Designing a minibinder against a bacterial VOC family protein

The target is a bacterial VOC family protein, or possibly one domain of it: MTIGSIVIRCYEFDKLLAFWQEALHYVPTRPAKDGWVILRDPDGTGPNVSLDQTRERRSGKRSRLHLDLYTTDQKGEVERLVKIGATRYPWRYKPDDDFVVLEDPDGNLFCVVEVPSES

The starting design is an 82-residue minibinder: SPGAEAVKAIIRELIAAGYQLALATYNLSDSDDPDEPHTYEFVILMFVDGEWVLAGLVEADGVTEDEAQEIRKLVREDYKSR

The two are predicted to dock like this:
């Protein structure tokens, strides 16, 4: 048994699809249909991420999902992600925190974590 | 909380075994209030032979948002150390 993908529930499917494709540089495995799509890492290193549209909004504002994204350029990636639709989340940071918390256009939280360059 | 410590123990064991991990967390509570503990589901993936596979699916009650970040930090620090 293998895992097929990490699932992001979404209310605004087309908007969130555009965001996550551009954010991750992932590609659909098949064309999106009926509020469903599986995005894959074309480089083959990251796990698949799926979007699954829901018709009913939850009572809370914040999404149930939280992902960690790794980058060698946190400042540049945070700026890029905000330009394509993310917003900064008012996290209560501690002095030693090395992550930035963002919110996708549908209210899912995710962290942008700076990691050392390997090359 | 005991639930958060159990999740940390699982992650530490997988790291000690040498697996590359990824983590997704889901808040299963009806509330997103950051000052309340929640029920989380932790989806722990490991990379085996070119594929991501499920290593653990752990539901934990009484986990605070700070504790969830501590759990994420274990995976982040392992990734950084590779």
């Amino acid at each position: 048994m293998t895992i097929g993908s990490i699932v992001i529930r979404c209310y605004e499917f087309d908007k969130l699809l555009a965001f996550w494709q551009e954010a991750l540089h992932y590609v659909p495995t098949r064309p999106a249909k009926d509020g469903w799509v599986i995005l894959r890492d074309p480089d083959g290193t990251g796990p698949n991420v799926s979007l699954d549209q829901t018709r009913e909004r939850r009572s809370g504002k914040r999404s149930r999902l939280h992902l960690d994204l790794y980058t060698t350029d946190q400042k540049g990636e945070v700026e890029r992600l905000v330009k394509i639709g993310a917003t900064r989340y008012p996290w209560r940071y501690k002095p030693d925190d090395d992550f930035v918390v963002l919110e996708d256009p549908d209210g899912n939280l995710f962290c942008v974590v700076e990691v050392p360059s390997e090359s | 909380s005991p639930g958060a410590e159990a999740v940390k123990a699982i992650i530490r064991e997988l790291i000690a075994a040498g697996y590359q991990l990824a983590l997704a967390t889901y808040n299963l509570s009806d509330s997103d209030d950051p000052d309340e503990p929640h029920t989380y589901e932790f989806v722990i993936l490991m990379f085996v032979d070119g594929e991501w596979v499920l290593a653990g699916l752990v539901e934990a009650d009484g986990v605070t948002e700070d504790e969830a970040q501590e759990i994420r930090k274990l995976v982040r620090e392992d990734y950084k150390s590779r």

The binder's first strand pairs, backbone to backbone, with target R64 and H66. Its second and third strands lie against target I3, I6 and the T45 to P47 loop, while its second helix covers a surface that includes target D68, Y70, W91, D98 and F99. All structures and outcomes here come from computation, not measurement. Each round makes one or more swaps in the best binder so far, called the reference.

1. What follows from A24E, D30G and P34A, when binder A24 in the first strand rests on target I6, loop residue D30 grazes target S59 and G60, and P34 has no steady contact? The design ranks worse and is dropped. E24 still meets I6, so a charge against a hydrophobic side chain is a plausible cause, though the swaps are not tested separately.

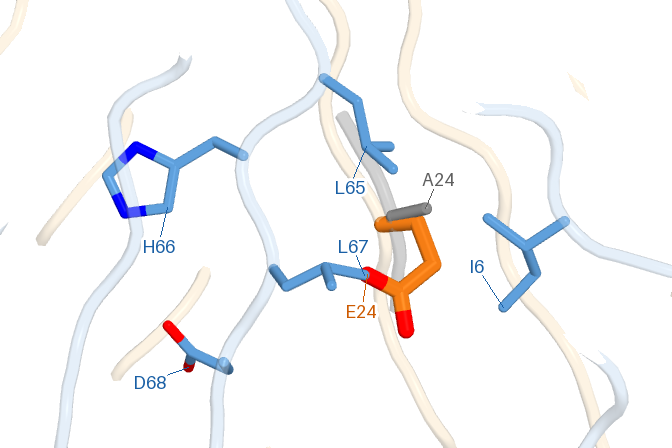
A24E is shown with the old side chain in gray, the new one in orange, and target I6 and L65 to D68 in blue. Throughout, dashed lines are the polar contacts of just the one model drawn; a bond that most other predictions lack is treated as absent in the text.

2. How does N27Y fare, at a first-strand position whose backbone hydrogen-bonds to that of target R64? It ranks about the same, and the reference stays. The tyrosine keeps the bond and also leans on R64. Backbone pairing, which either residue can supply, probably matters most here.

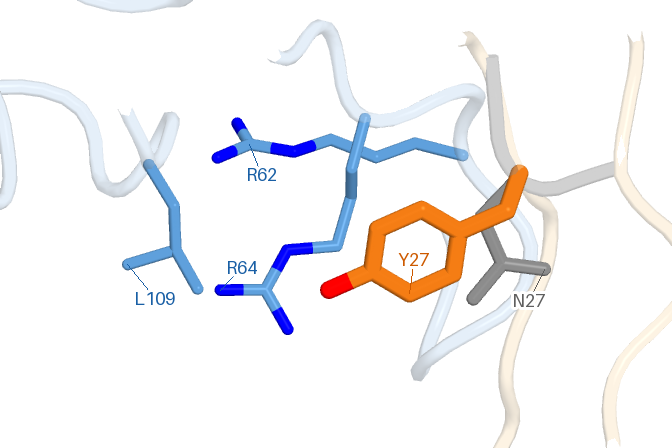
N27Y is shown beside target R62, R64 and L109.

3. Binder Y79, in the second helix, lies against target Y70 and V115, so what does Y79W do? It ranks better and becomes the reference. W79 keeps Y70 but gives up V115. The broader ring may fit against the target's tyrosine well enough to outweigh that loss.

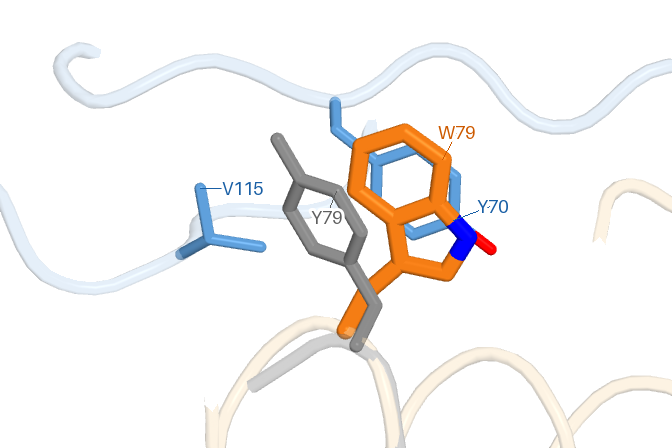
Y79W is shown with target Y70 and V115.

4. Binder W52, in the third strand, hydrogen-bonds to the backbone of target T45 and covers G46 and P47, while helix residue K80 began with a salt bridge to target D98. What comes of W52V with K80E? The pair ranks far lower and is discarded. The binder can no longer be placed reliably. Valine lacks the ring and its hydrogen-bond donor, and glutamate would face an acid, so either swap could be responsible.

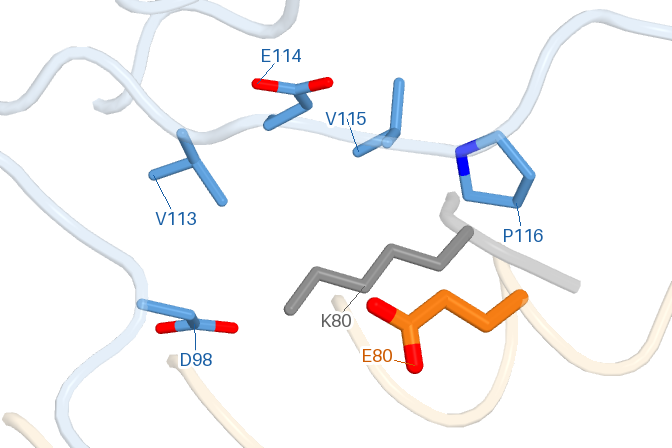
K80E is shown near target D98 and V113 to P116.

5. What happens with A24Q alone, where the binder's alanine touches target I6? The result is far inferior by the score, with no dependable binding arrangement, and alanine stays. Together with round 1, this suggests that the spot has little tolerance for a longer polar side chain, charged or not.

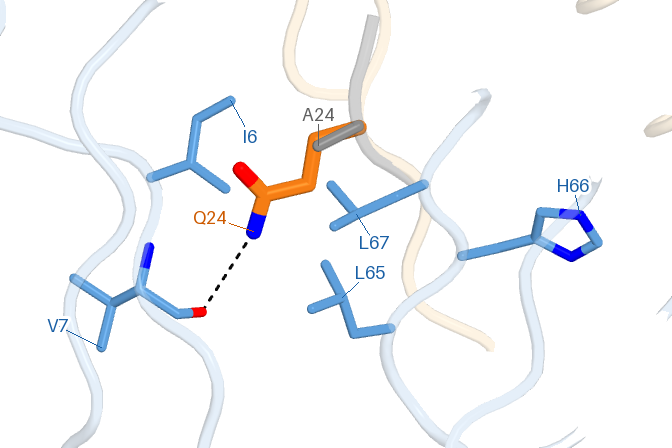
A24Q is shown among target I6, V7 and L65 to L67.

6. Neither binder S29, in a loop, nor E41, in the second strand, steadily touches the target, so where do S29D and E41K leave the design? It ranks higher, and both swaps enter the reference. Neither new residue makes a lasting contact, while binder L54 loses target I3 and binder Q69 loses target F99. The contacts do not explain the gain.

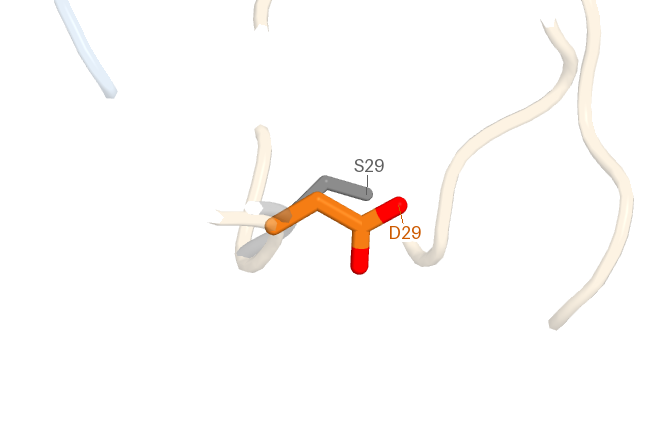
S29D is shown with no target residue near enough to draw.

7. What is the effect of T39S, F47R and Q69E, given that binder T39 has no steady partner, F47 in the second strand skims target G44 and T45, and helix residue Q69 rests on target W91? The design is superior by the score, and all three are carried forward. R47 lies against T45 and hydrogen-bonds to the backbone of G44 and T45. E69 meets target F99 but sits near the like charge of D97, and S39 stays out of contact. Arginine's bonds are the likeliest benefit, although no variant isolates them.

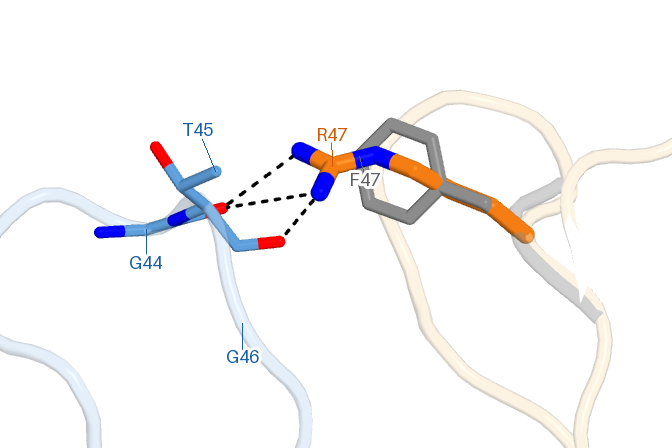
F47R is shown beside target G44, T45 and G46.

8. Binder D29 brushes target R62, D32 forms a salt bridge with target R64, and E69 lies on target F99 near D97. How do D29Q, D32W and E69K compare? They rank far worse and are set aside. Q29 still brushes R62, W32 reaches target W91, and K69 pairs with D97. Losing the R64 bridge may outweigh these gains, as may a new approach of binder E77 to target D98.

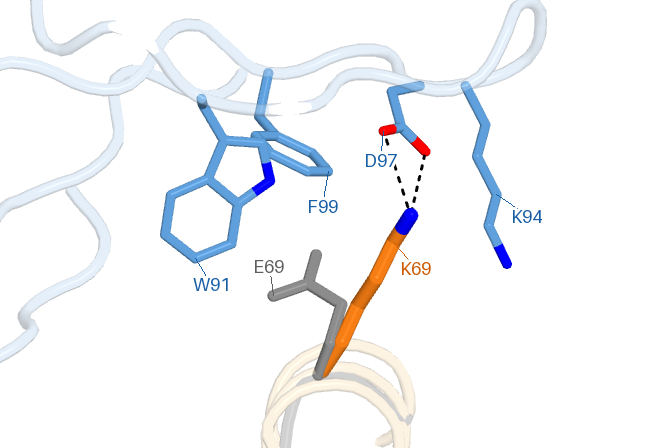
E69K is shown with target W91, K94, D97 and F99.

9. What does T25R bring, where the binder's first strand pairs with the backbone of target H66? It ranks far lower, so threonine remains. No trustworthy placement emerges. A long, positive side chain near target R64 may disturb the pairing, and threonine's preference for strands is also lost.

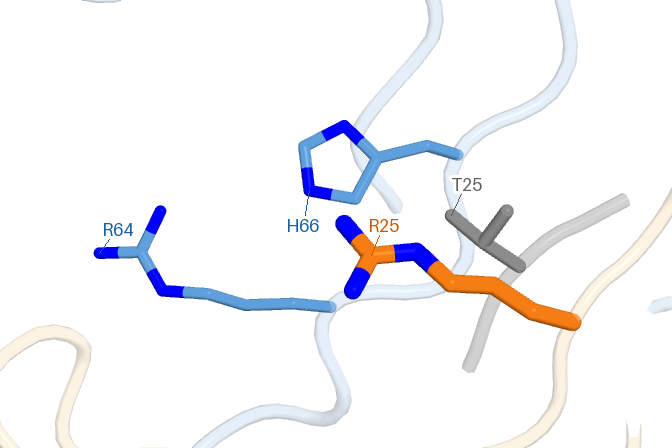
T25R is shown next to target R64 and H66.

10. Binder helix residue R76 forms a salt bridge with target D68 and touches Y70, F99 and V113, so how does R76D turn out? The ranking is essentially level, and the reference keeps arginine. D76 sits near the like charge of D68 but hydrogen-bonds to Y70, and binder K73 gains a salt bridge with target D97. These additions may offset the lost bridge.

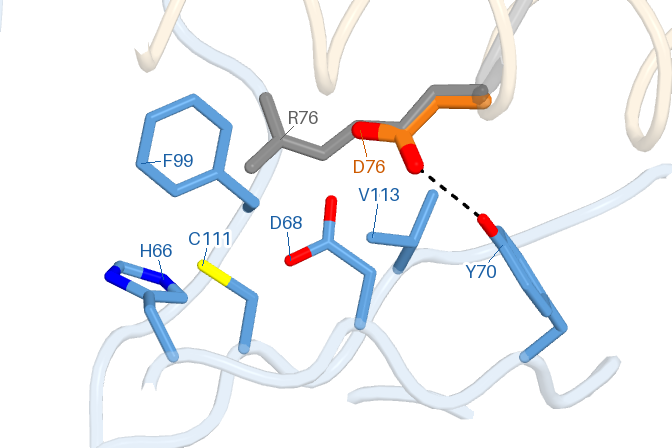
R76D is shown among target residues including D68, Y70, F99 and V113.

11. And L23R, at a first-strand leucine that only grazes target H66, L67 and D68? It is far inferior by the score and is not kept. The binder's position becomes uncertain. Such light contacts hardly explain this, but leucine may support the binder's own fold in a way that arginine cannot.

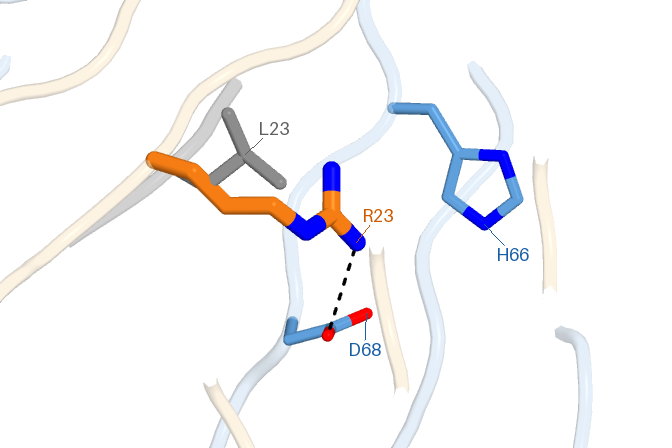
L23R is shown near target H66 and D68.

12. How does W52H do, replacing the binder ring that covers target G46 and P47 and bonds to the T45 backbone? It ranks worse, and tryptophan stays. Histidine retains the packing but loses the hydrogen bond, probably because its smaller ring cannot do both jobs. The valine of round 4 could not supply that bond either.

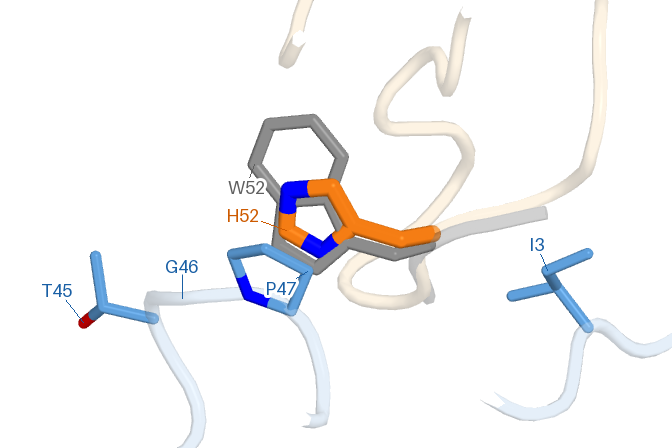
W52H is shown with target I3, T45, G46 and P47.

13. Binder Y26, in the first strand, hydrogen-bonds to the backbone of target V7 and lies against S63 and L65. What does Y26N change? The design ranks lower, leaving the reference as it is. Of those partners, N26 keeps only L65. Asparagine can form hydrogen bonds, but it seems too short to reach V7.

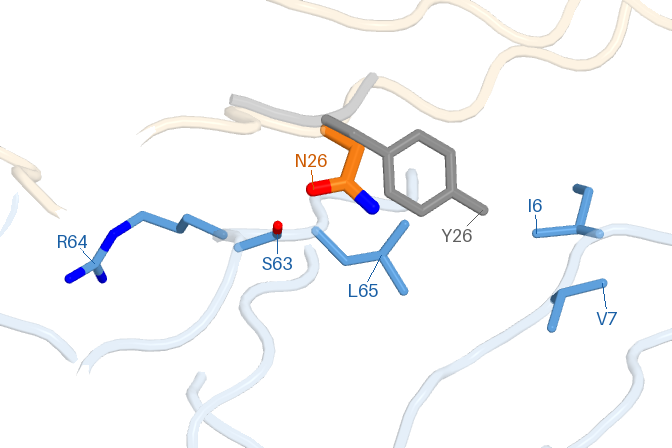
Y26N is shown beside target I6, V7 and S63 to L65.

14. What about V75P, at a binder residue in the second helix that just reaches target Y70? It ranks far worse and is dropped. P75 has no steady contact, and binder E69 now lies near the like charge of target D68. Proline lacks the backbone NH that a helix needs, so distortion is the likely cause.

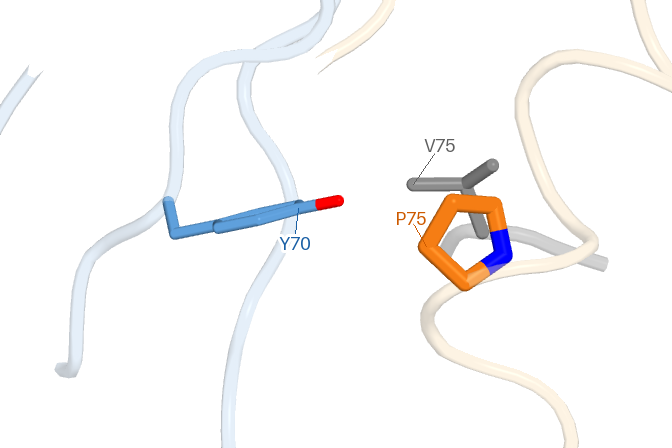
V75P is shown with target Y70.

15. Where do D49G, W79Y and S81A place the design, when of these binder residues only W79 steadily touches the target, at Y70? It is inferior by the score, and none is kept. Y79 contacts both Y70 and target V115, while G49 and A81 remain out of contact. Round 3 points to the loss of tryptophan, though the other swaps may contribute.

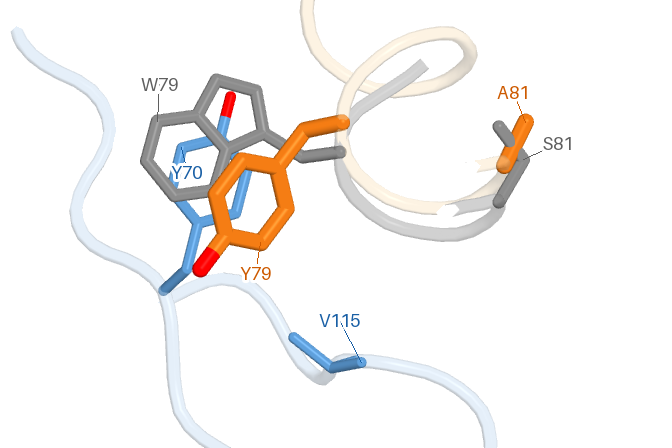
W79Y and S81A are shown with target Y70 and V115.

16. What results from Y26F with H38G, given that binder Y26 engages target V7, S63 and L65, and H38 has no steady partner? The pair ranks lower, and the reference stands. F26 keeps L65 but loses S63 and the bond to V7. With round 13, this suggests a need for a hydroxyl held out by a ring, although glycine could also loosen the second strand.

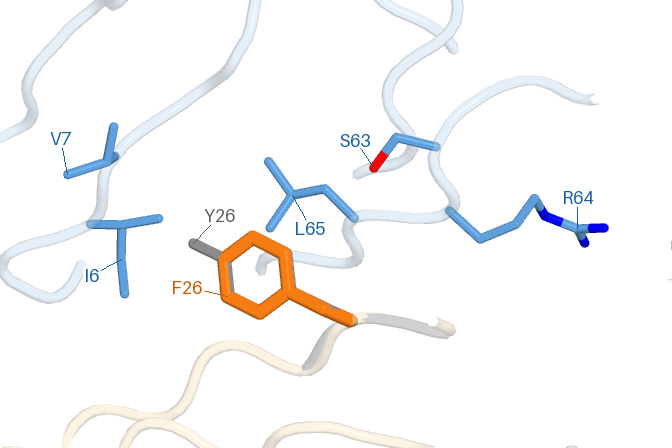
Y26F is shown among target I6, V7 and S63 to L65.

17. How does R72K compare, where the binder's helix rests an arginine on target H66? It ranks about equally, so arginine remains. Lysine keeps the contact and hydrogen-bonds to H66, while binder E69 shifts from target F99 to W91. Either long, positive side chain appears to serve.

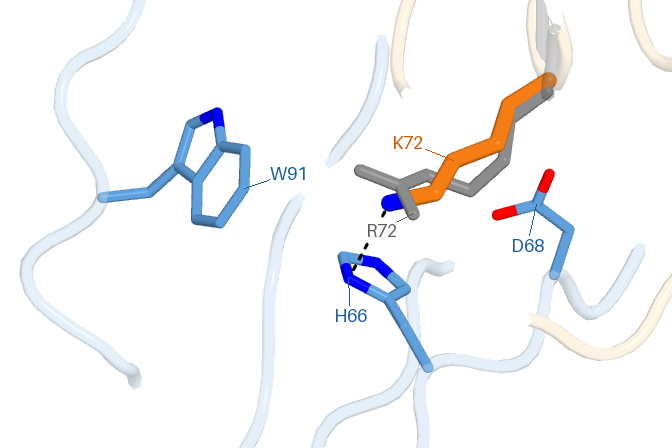
R72K is shown beside target H66, D68 and W91.

18. Binder G50 skims target G44, R72 rests on target H66, and W79 lies against target Y70. What do G50E, R72E and W79Y produce? The design ranks worse and is not adopted. E50 has no steady contact, E72 still meets H66, and Y79 touches Y70 and target V115. Losing tryptophan may again be costly, but an acid near target D68, or binder R47's lost packing on target T45, could also matter.

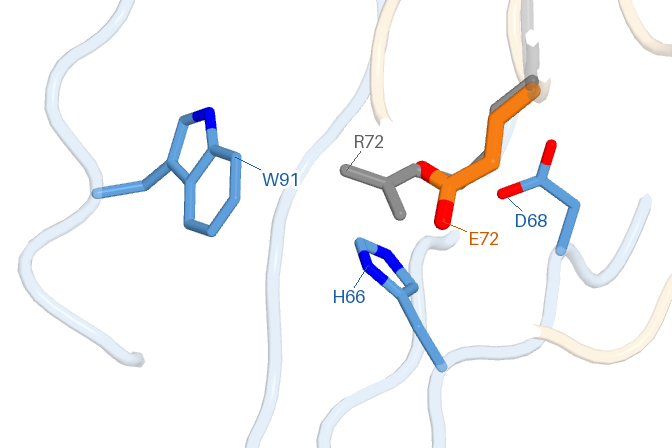
R72E is shown with target H66, D68 and W91.

The best design is the reference from round 7, which carries S29D, T39S, E41K, F47R, Q69E and Y79W. It ranks far better than the start, and its interface is predicted with confidence: SPGAEAVKAIIRELIAAGYQLALATYNLDDSDDPDEPHSYKFVILMRVDGEWVLAGLVEADGVTEDEAEEIRKLVREDWKSR

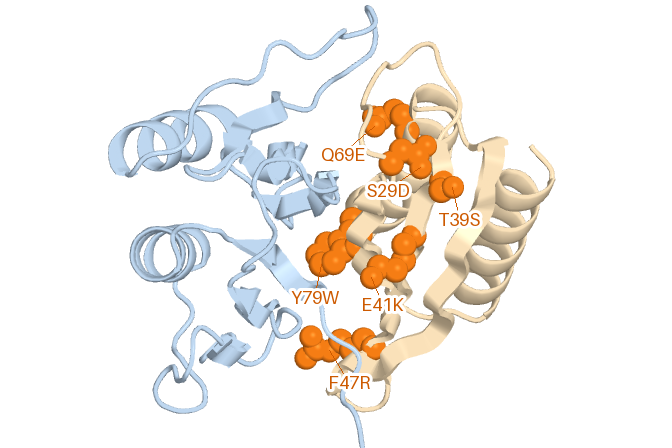
The final complex is shown with the target in pale blue, the binder in pale orange, and side chains that differ from the start as orange spheres.

The predictions favor a binder whose first strand pairs with target R64 and H66, with a small alanine at 24 against target I6, threonine at 25, and tyrosine at 26 reaching the backbone of target V7. At the target's G44 to P47 loop, they favor tryptophan at binder position 52 and probably arginine at 47, both bonding to backbone. The helix does best with tryptophan at 79 against target Y70. Salt bridges from binder D32 to target R64 and from binder K80 to target D98 look worth keeping, though neither is tested alone.

The binder tolerates tyrosine at 27, lysine at 72 and aspartate at 76 without gaining from them. The predictions disfavor long polar or charged side chains at 23 to 25, smaller replacements at 26 and 52, and proline within the second helix.